User: The target is a putative sterol carrier protein from Rhodobacterales.

Target sequence: MCIIGAVHGMSNILQNFIEVLDPRVRGVLRGTAKLILEGEGTVMMDADGARLGDGEADVILKASETVFRAIMDGSQNPVMAYMNGKLKLEGSPQRALKVSAILTGK

Starting nanobody, numbered sequentially: QVQLVESGGGLVQPGGSLRLSCAASGFTFSRYSMNWYRQVPGQGLEWVTSIFSQGFTLYADSVKGRFTVSRDNPKSTVSLQMNSLKPEDTGVYYCMADDLYRDDDEHWGQGTQVTVSS

The predicted pose of the binder on its target:
Amino acid sequence: MCIIGAVHGMSNILQNFIEVLDPRVRGVLRGTAKLILEGEGTVMMDADGARLGDGEADVILKASETVFRAIMDGSQNPVMAYMNGKLKLEGSPQRALKVSAILTGK
Amino acid sequence: QVQLVESGGGLVQPGGSLRLSCAASGFTFSRYSMNWYRQVPGQGLEWVTSIFSQGFTLYADSVKGRFTVSRDNPKSTVSLQMNSLKPEDTGVYYCMADDLYRDDDEHWGQGTQVTVSS
Repeated sequence: MCIIGAVHGMSNILQNFIEVLDPRVRGVLRGTAKLILEGEGTVMMDADGARLGDGEADVILKASETVFRAIMDGSQNPVMAYMNGKLKLEGSPQRALKVSAILTGK
Repeated sequence: QVQLVESGGGLVQPGGSLRLSCAASGFTFSRYSMNWYRQVPGQGLEWVTSIFSQGFTLYADSVKGRFTVSRDNPKSTVSLQMNSLKPEDTGVYYCMADDLYRDDDEHWGQGTQVTVSS
């Protein structure tokens, strides 16, 4: 019926990330984190969940969609991704790696 | 019951060295990341260094090149070699064990005092 198909190419990726990450960070994440998907956009996260946005954050995680999906499904260890340059972090490195591990949902 | 016990603190002159140790028990040491934090007078708690279960290390910019963290998994110990110490390194040093995948699982020692003064 009503269709936002032409708009949602980029927003489908970000919206899918929000749908996956919202339950994983809600009530769990302390402070504010920003997830930057290279070439796609940003997701903001805090204890109230995940949402579209691009604001100030305590921790910033930056990687490709592929790397983030691998972290989220458990096939990519986030510490190894950081070590290999696939995941970039801003903020306290210890805190940022903890946030990255929370994204796995374990 | 989980325990982390720091040792090796003391009074040292600027330019000197100390080696801190943290003995751990009550958990599967090799699965945890081990961290050093310090409480510096007049400042909040400051992250100093981490060593992850696979051996990767990270250091705060203020200590890179002077401090070296290491772990001995069979002995369940983590050590911090502190060289070229400065008065601004003075503080209480805490060992912390963190399971990266559990958001409620941080364990802290009671700390050891390091004083760098003439």

Advisor: Every structure and outcome here comes from computation, and no affinity is measured.

User: Is a variant with S50T, L100N and R102K predicted to bind more strongly?

Advisor: No, it appears weaker, so the starting design remains the parent. The parent's L100, in CDR3, packs against target K98 and A101, its R102 makes a backbone hydrogen bond to target K98, and its S50 grazes target Q94. The variant has no reliable pose. Polar asparagine may suit that packing site poorly, but this step cannot separate the substitutions.

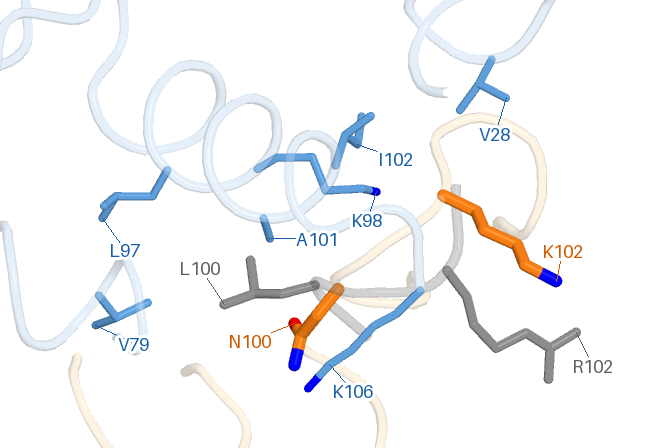
L100N and R102K near target K98 and A101, with old side chains gray, new ones orange and target residues blue. Only one of the repeated predictions is pictured each time, with dashes for its possible hydrogen bonds; the text goes by what most predictions agree on, which may be fewer bonds.

User: True or false: a variant with F56Y and L100F binds about as well as the parent.

Advisor: False; it is predicted to bind better and becomes the parent. Binder F100 keeps target A101 and trades K98 for P78, V79 and L97, suggesting that the ring covers this hydrophobic patch better than leucine. In CDR2, Y56 keeps target V79 and M83 and trades Y82 for M80. Either substitution could be responsible.

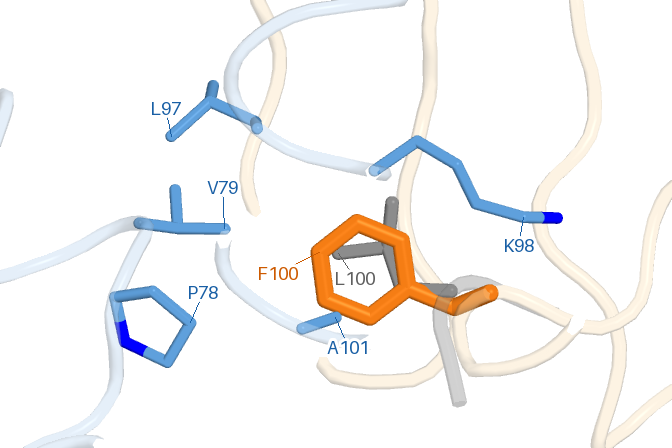
L100F beside target P78, V79, L97, K98 and A101.

User: What do L58F, F100V and E106D do to affinity?

Advisor: They lower predicted affinity sharply, and no dependable pose emerges. The parent's L58 packs against target Y82 and L97, its F100 covers the hydrophobic patch, and its E106 forms a salt bridge with target R30. The shorter valine and aspartate may fall short of those partners.

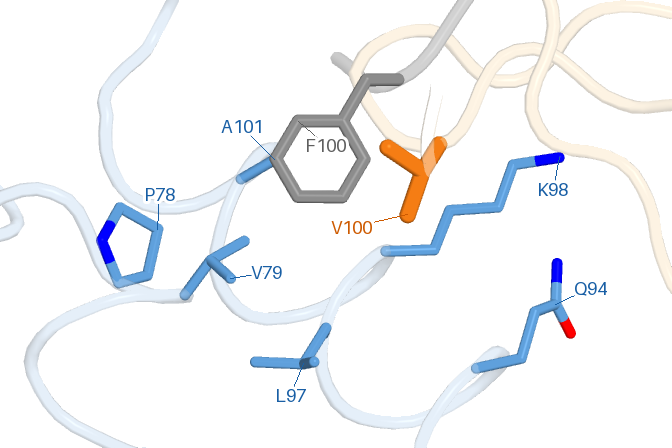
F100V beside target P78, V79, L97 and A101.

User: What happens to binding with F52Y?

Advisor: It probably improves greatly, and this variant becomes the parent. The CDR2 ring still rests on target V79, while binder positions 52, 58 and 100 all lose target L97. The added hydroxyl has no evident partner, so the contacts do not explain the gain.

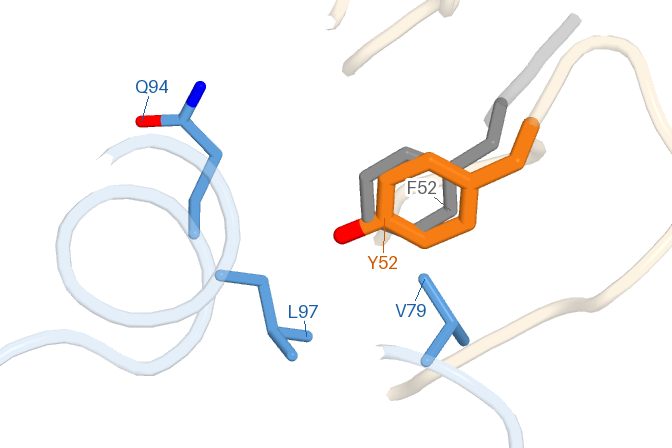
F52Y beside target V79, Q94 and L97.

User: Assume Y52F and D98P are introduced. Is binding predicted to drop?

Advisor: Yes, steeply, and the variant cannot be placed with confidence. Y52F undoes the favorable substitution next to target V79. Proline at binder position 98 cannot keep aspartate's salt bridge to target K98 and may also constrain CDR3.

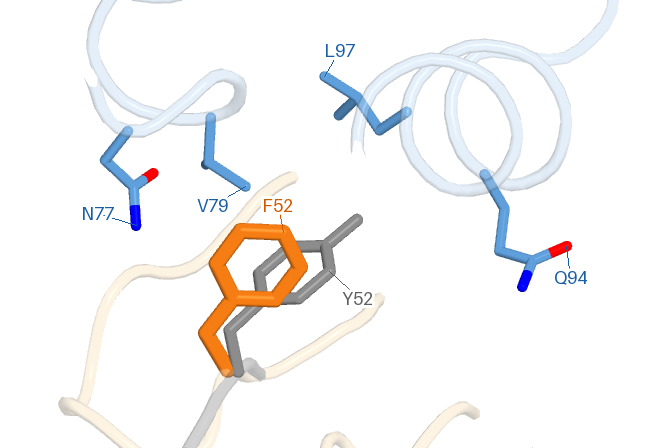
Y52F near target V79 and L97, with the variant laid onto the earlier design's pose.

User: How would a version with T57F, F100W and Y101E compare?

Advisor: Its predicted affinity is far lower. Binder W100 covers target P78, V79, L97 and A101 but lacks the backbone hydrogen bond that F100 now makes to target K98. The parent's Y101 lies against target A101 and K106, whereas glutamate only brushes K98. Binder T57 skims target M83, and F57 finds no lasting contact. Losing the tyrosine's broad surface is one plausible cause.

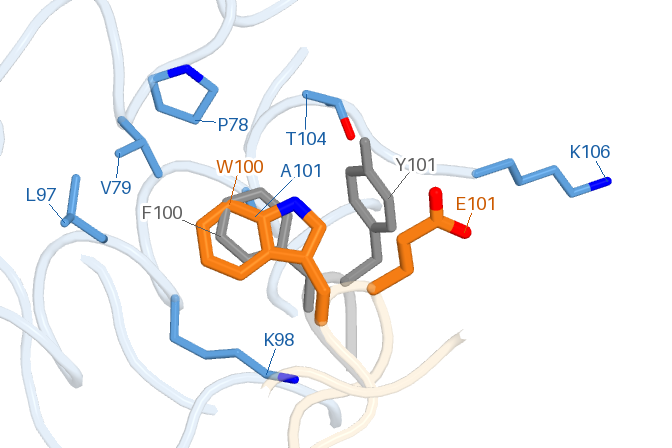
F100W and Y101E near target P78, V79, K98, A101 and K106.

User: Is the R102D variant predicted to bind more strongly?

Advisor: No, it appears weaker. The backbone hydrogen bond to target K98 survives and binder F100 regains target L97, so the contacts leave the decline unexplained.

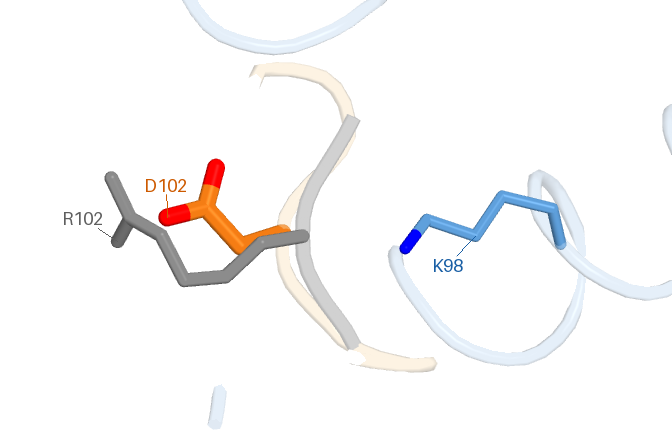
R102D beside target K98.

User: True or false: Y52F, R102D and D103P together leave binding about equal.

Advisor: False; predicted binding is much worse, with no trustworthy pose. The parent's D103 hydrogen-bonds to target R30, packs against R30 and I102, and forms salt bridges with R30 and R95. Proline removes that charge, but the other two substitutions are already unfavorable, so its own effect is unclear.

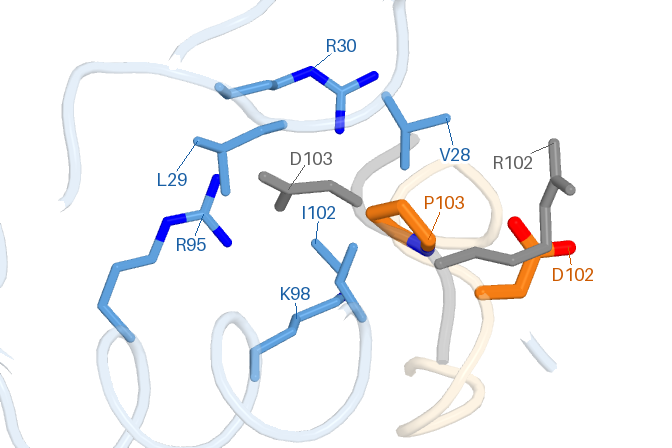
D103P and R102D near target R30, R95, K98 and I102.

User: What does R102S do to affinity?

Advisor: It lowers predicted affinity. Serine keeps the backbone hydrogen bond to target K98, but binder F100 loses its own. Arginine may help shape this loop in the parent, though how is unclear.

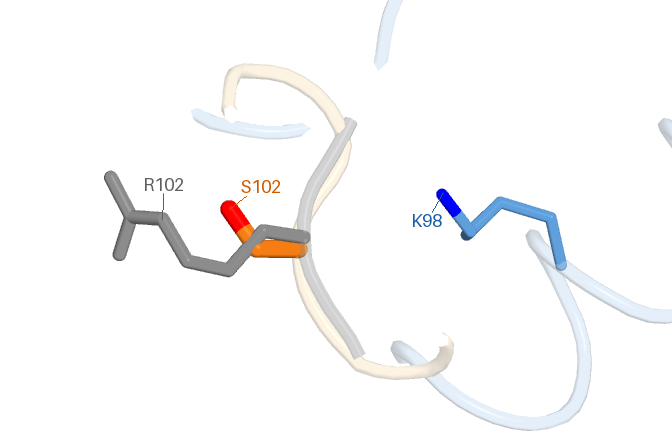
R102S beside target K98.

User: What happens with Q54E, R102S and D103P together?

Advisor: Binding probably improves, giving a new parent. In CDR2, E54 hydrogen-bonds to target N77, which glutamine only grazes. Binder S102 keeps the backbone bond to target K98, and P103 gives up aspartate's contacts to rest on target V28. Binder D98, F100 and Y101 add packing against target K98, L97 and T104, respectively. Since R102S alone is unfavorable, the new hydrogen bond, a stiffer loop or both may compensate.

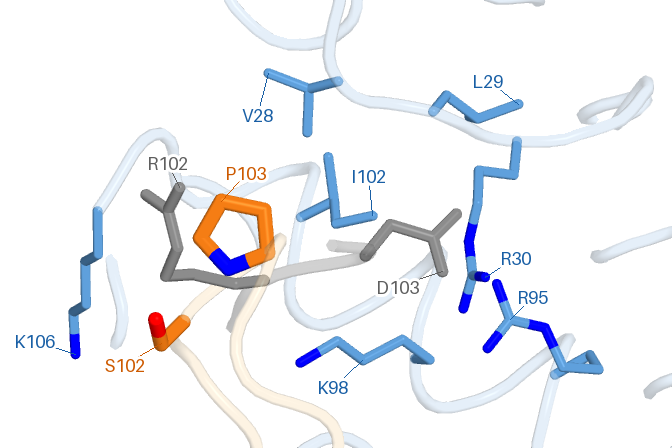
D103P and R102S near target V28, R30, R95 and K98.

User: Assume Y56W and E106F are introduced. Is binding predicted to drop?

Advisor: Yes, substantially. Binder W56 keeps target V79 and M83 but loses M80. The parent's E106 forms salt bridges with target R30 and R95, while F106 makes no stable contact. Binder L58 gains target P93, which probably cannot make up for the lost charge pairing.

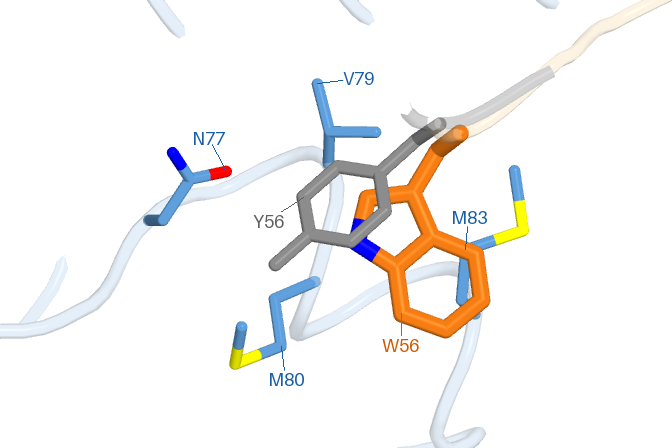
Y56W beside target V79, M80 and M83.

User: How would a version with N35H and E54Q compare?

Advisor: Its predicted affinity is lower. In CDR1, H35 packs against target Q94, which asparagine scarcely reaches. However, Q54 loses the hydrogen bond to target N77, and binder D98 stops packing against target K98. This fits a useful role for glutamate, a strong hydrogen-bond acceptor, without isolating it.

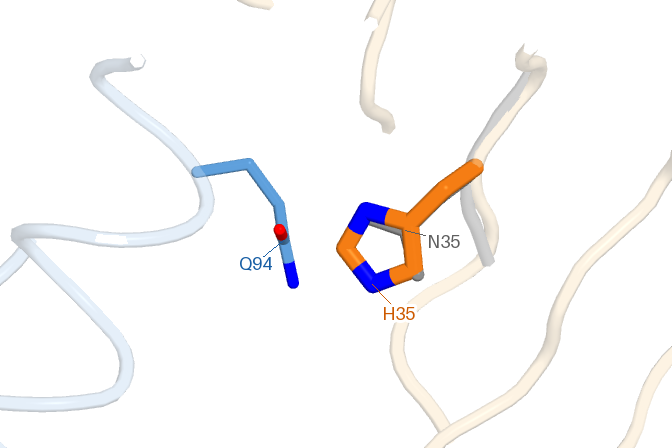
N35H beside target Q94.

User: Is a variant with Y56V, D98Q and S102A predicted to bind more strongly?

Advisor: No, it appears weaker, and the pose shifts. Binder V56 loses target M80, neutral Q98 gives up the salt bridge to target K98, and binder positions 99, 100 and 102 lose their backbone bonds to that lysine. Binder W47 also leaves target P93. New packing by binder Y52 on target L97, and by E54 on target V79 and M80, seems insufficient to compensate.

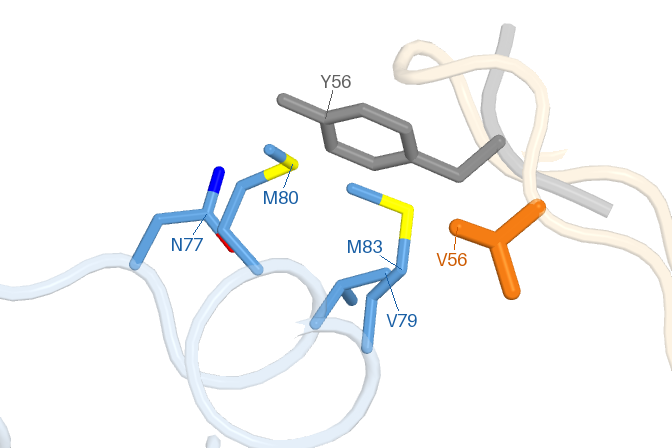
Y56V beside target V79, M80 and M83.

User: True or false: Y56K with Y101T leaves binding about equal.

Advisor: False; it is predicted to be far worse, and no convincing pose is found. The parent's Y56 lies on target V79, M80 and M83, an unpromising surface for a charged lysine. Its Y101 spans target A101, T104 and K106, probably too much for threonine to cover.

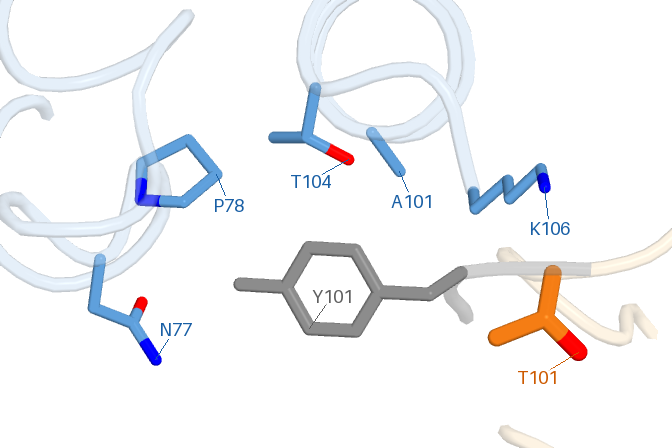
Y101T beside target A101, T104 and K106.

User: What does F100I do to affinity?

Advisor: It lowers predicted affinity greatly. Isoleucine keeps only target A101, losing P78, V79, L97 and the backbone bond to K98. Binder D99 and S102 lose their backbone bonds to that lysine too, and D98 its packing. Binder Y52 and L58 gain target L97 and P93, respectively. This single substitution suggests that hydrophobicity is not enough: the ring's reach and shape may help seat the whole loop.

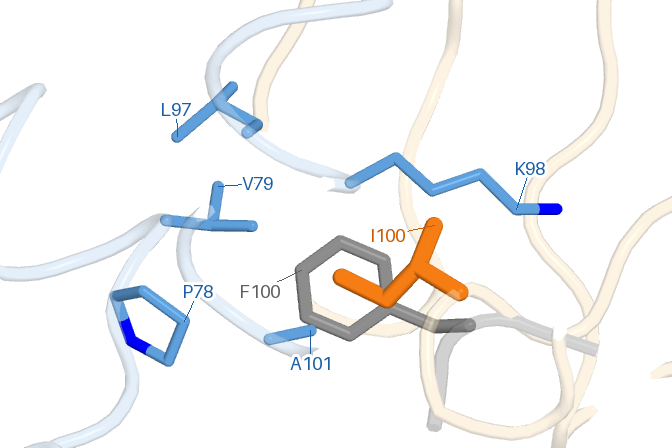
F100I beside target P78, V79, L97, K98 and A101.

User: What happens with Y56F and E106F?

Advisor: Binding probably deteriorates markedly. Binder F56 trades target M80 for Y82, and F106 again forfeits the salt bridges to target R30 and R95. Binder L58 moves from target Y82 to P93, Y52 gains target L97, and D98 loses its packing on target K98. Both E106F variants fare poorly, which points to the glutamate, although both also alter binder Y56.

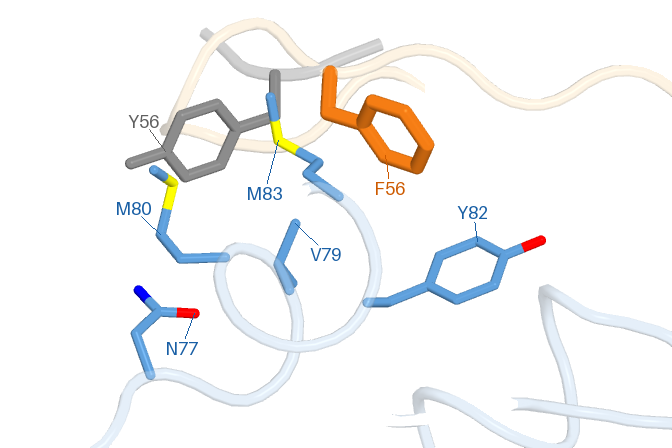
Y56F beside target V79, M80, Y82 and M83.

User: Assume Y52L, Y56F and F100L are introduced. Is binding predicted to drop?

Advisor: Yes, by a wide margin. Binder L52 still meets target V79, but F56 has no persistent contact. Binder L100 packs against target L97, K98 and A101 and misses P78 and V79. The three backbone bonds to target K98 disappear, though binder D98 gains a hydrogen bond to target Q94. Thinner coverage around target V79 may contribute.

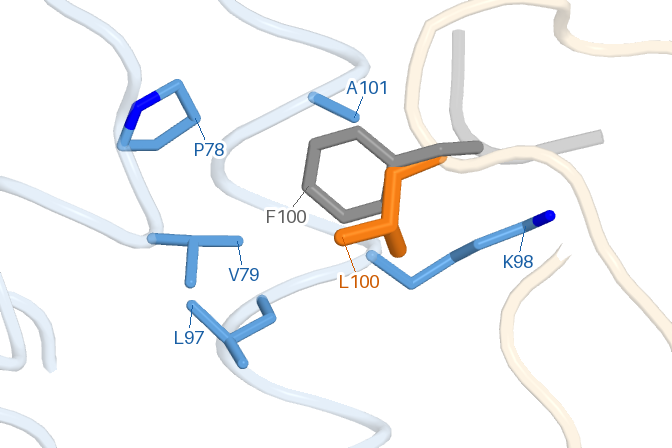
F100L beside target P78, V79, L97, K98 and A101.

User: How would a version with L58E, D98Y and E106I compare?

Advisor: Its predicted affinity is much lower, with no reliable pose. Glutamate puts a charge where binder L58 packs against target Y82, and the other substitutions remove the acids paired with target K98, R30 and R95. Any of these could hurt.

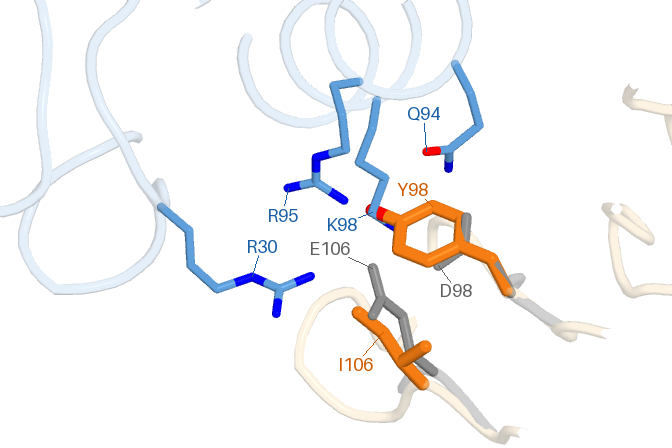
D98Y and E106I near target R30, R95 and K98, with the variant laid onto the earlier design's pose.

User: Which design is best overall, and what does this target want?

Advisor: The best carries F52Y, Q54E, F56Y, L100F, R102S and D103P. It has a confidently modelled interface and is predicted to bind far better than the starting nanobody.

Its sequence: QVQLVESGGGLVQPGGSLRLSCAASGFTFSRYSMNWYRQVPGQGLEWVTSIYSEGYTLYADSVKGRFTVSRDNPKSTVSLQMNSLKPEDTGVYYCMADDFYSPDDEHWGQGTQVTVSS

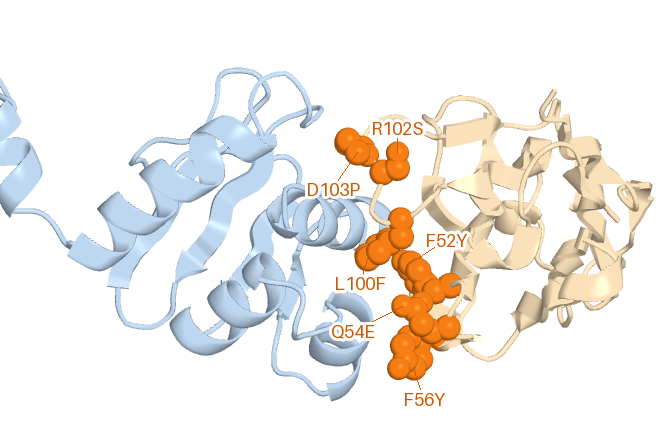
The final complex, with the target pale blue, the binder pale orange and side chains that differ from the start as orange spheres.

The predictions favor aromatic rings over the target's hydrophobic surface. The clearest evidence is for binder Y52 against target V79, and F100 across target P78, V79, L97 and A101. Combined substitutions also support binder Y56 on target V79, M80 and M83, and Y101 on target A101, T104 and K106.

Around these, they favor acids: binder D98 for target K98, E106 for target R30 and R95, and E54 for target N77. Target K98 also receives backbone hydrogen bonds from binder D99, F100 and S102. Binder L58 packs against target Y82 and P103 against V28, while framework Y37 and W47, never varied, engage target Q94 and P93.

The predictions argue against replacing binder F100 with an aliphatic side chain, removing the Y52 hydroxyl and, less directly, shrinking Y101 or losing the acids at 98 and 106. Binder position 102 depends on context: aspartate or serine alone is unfavorable, and serine appears in an improved design only alongside E54 and P103.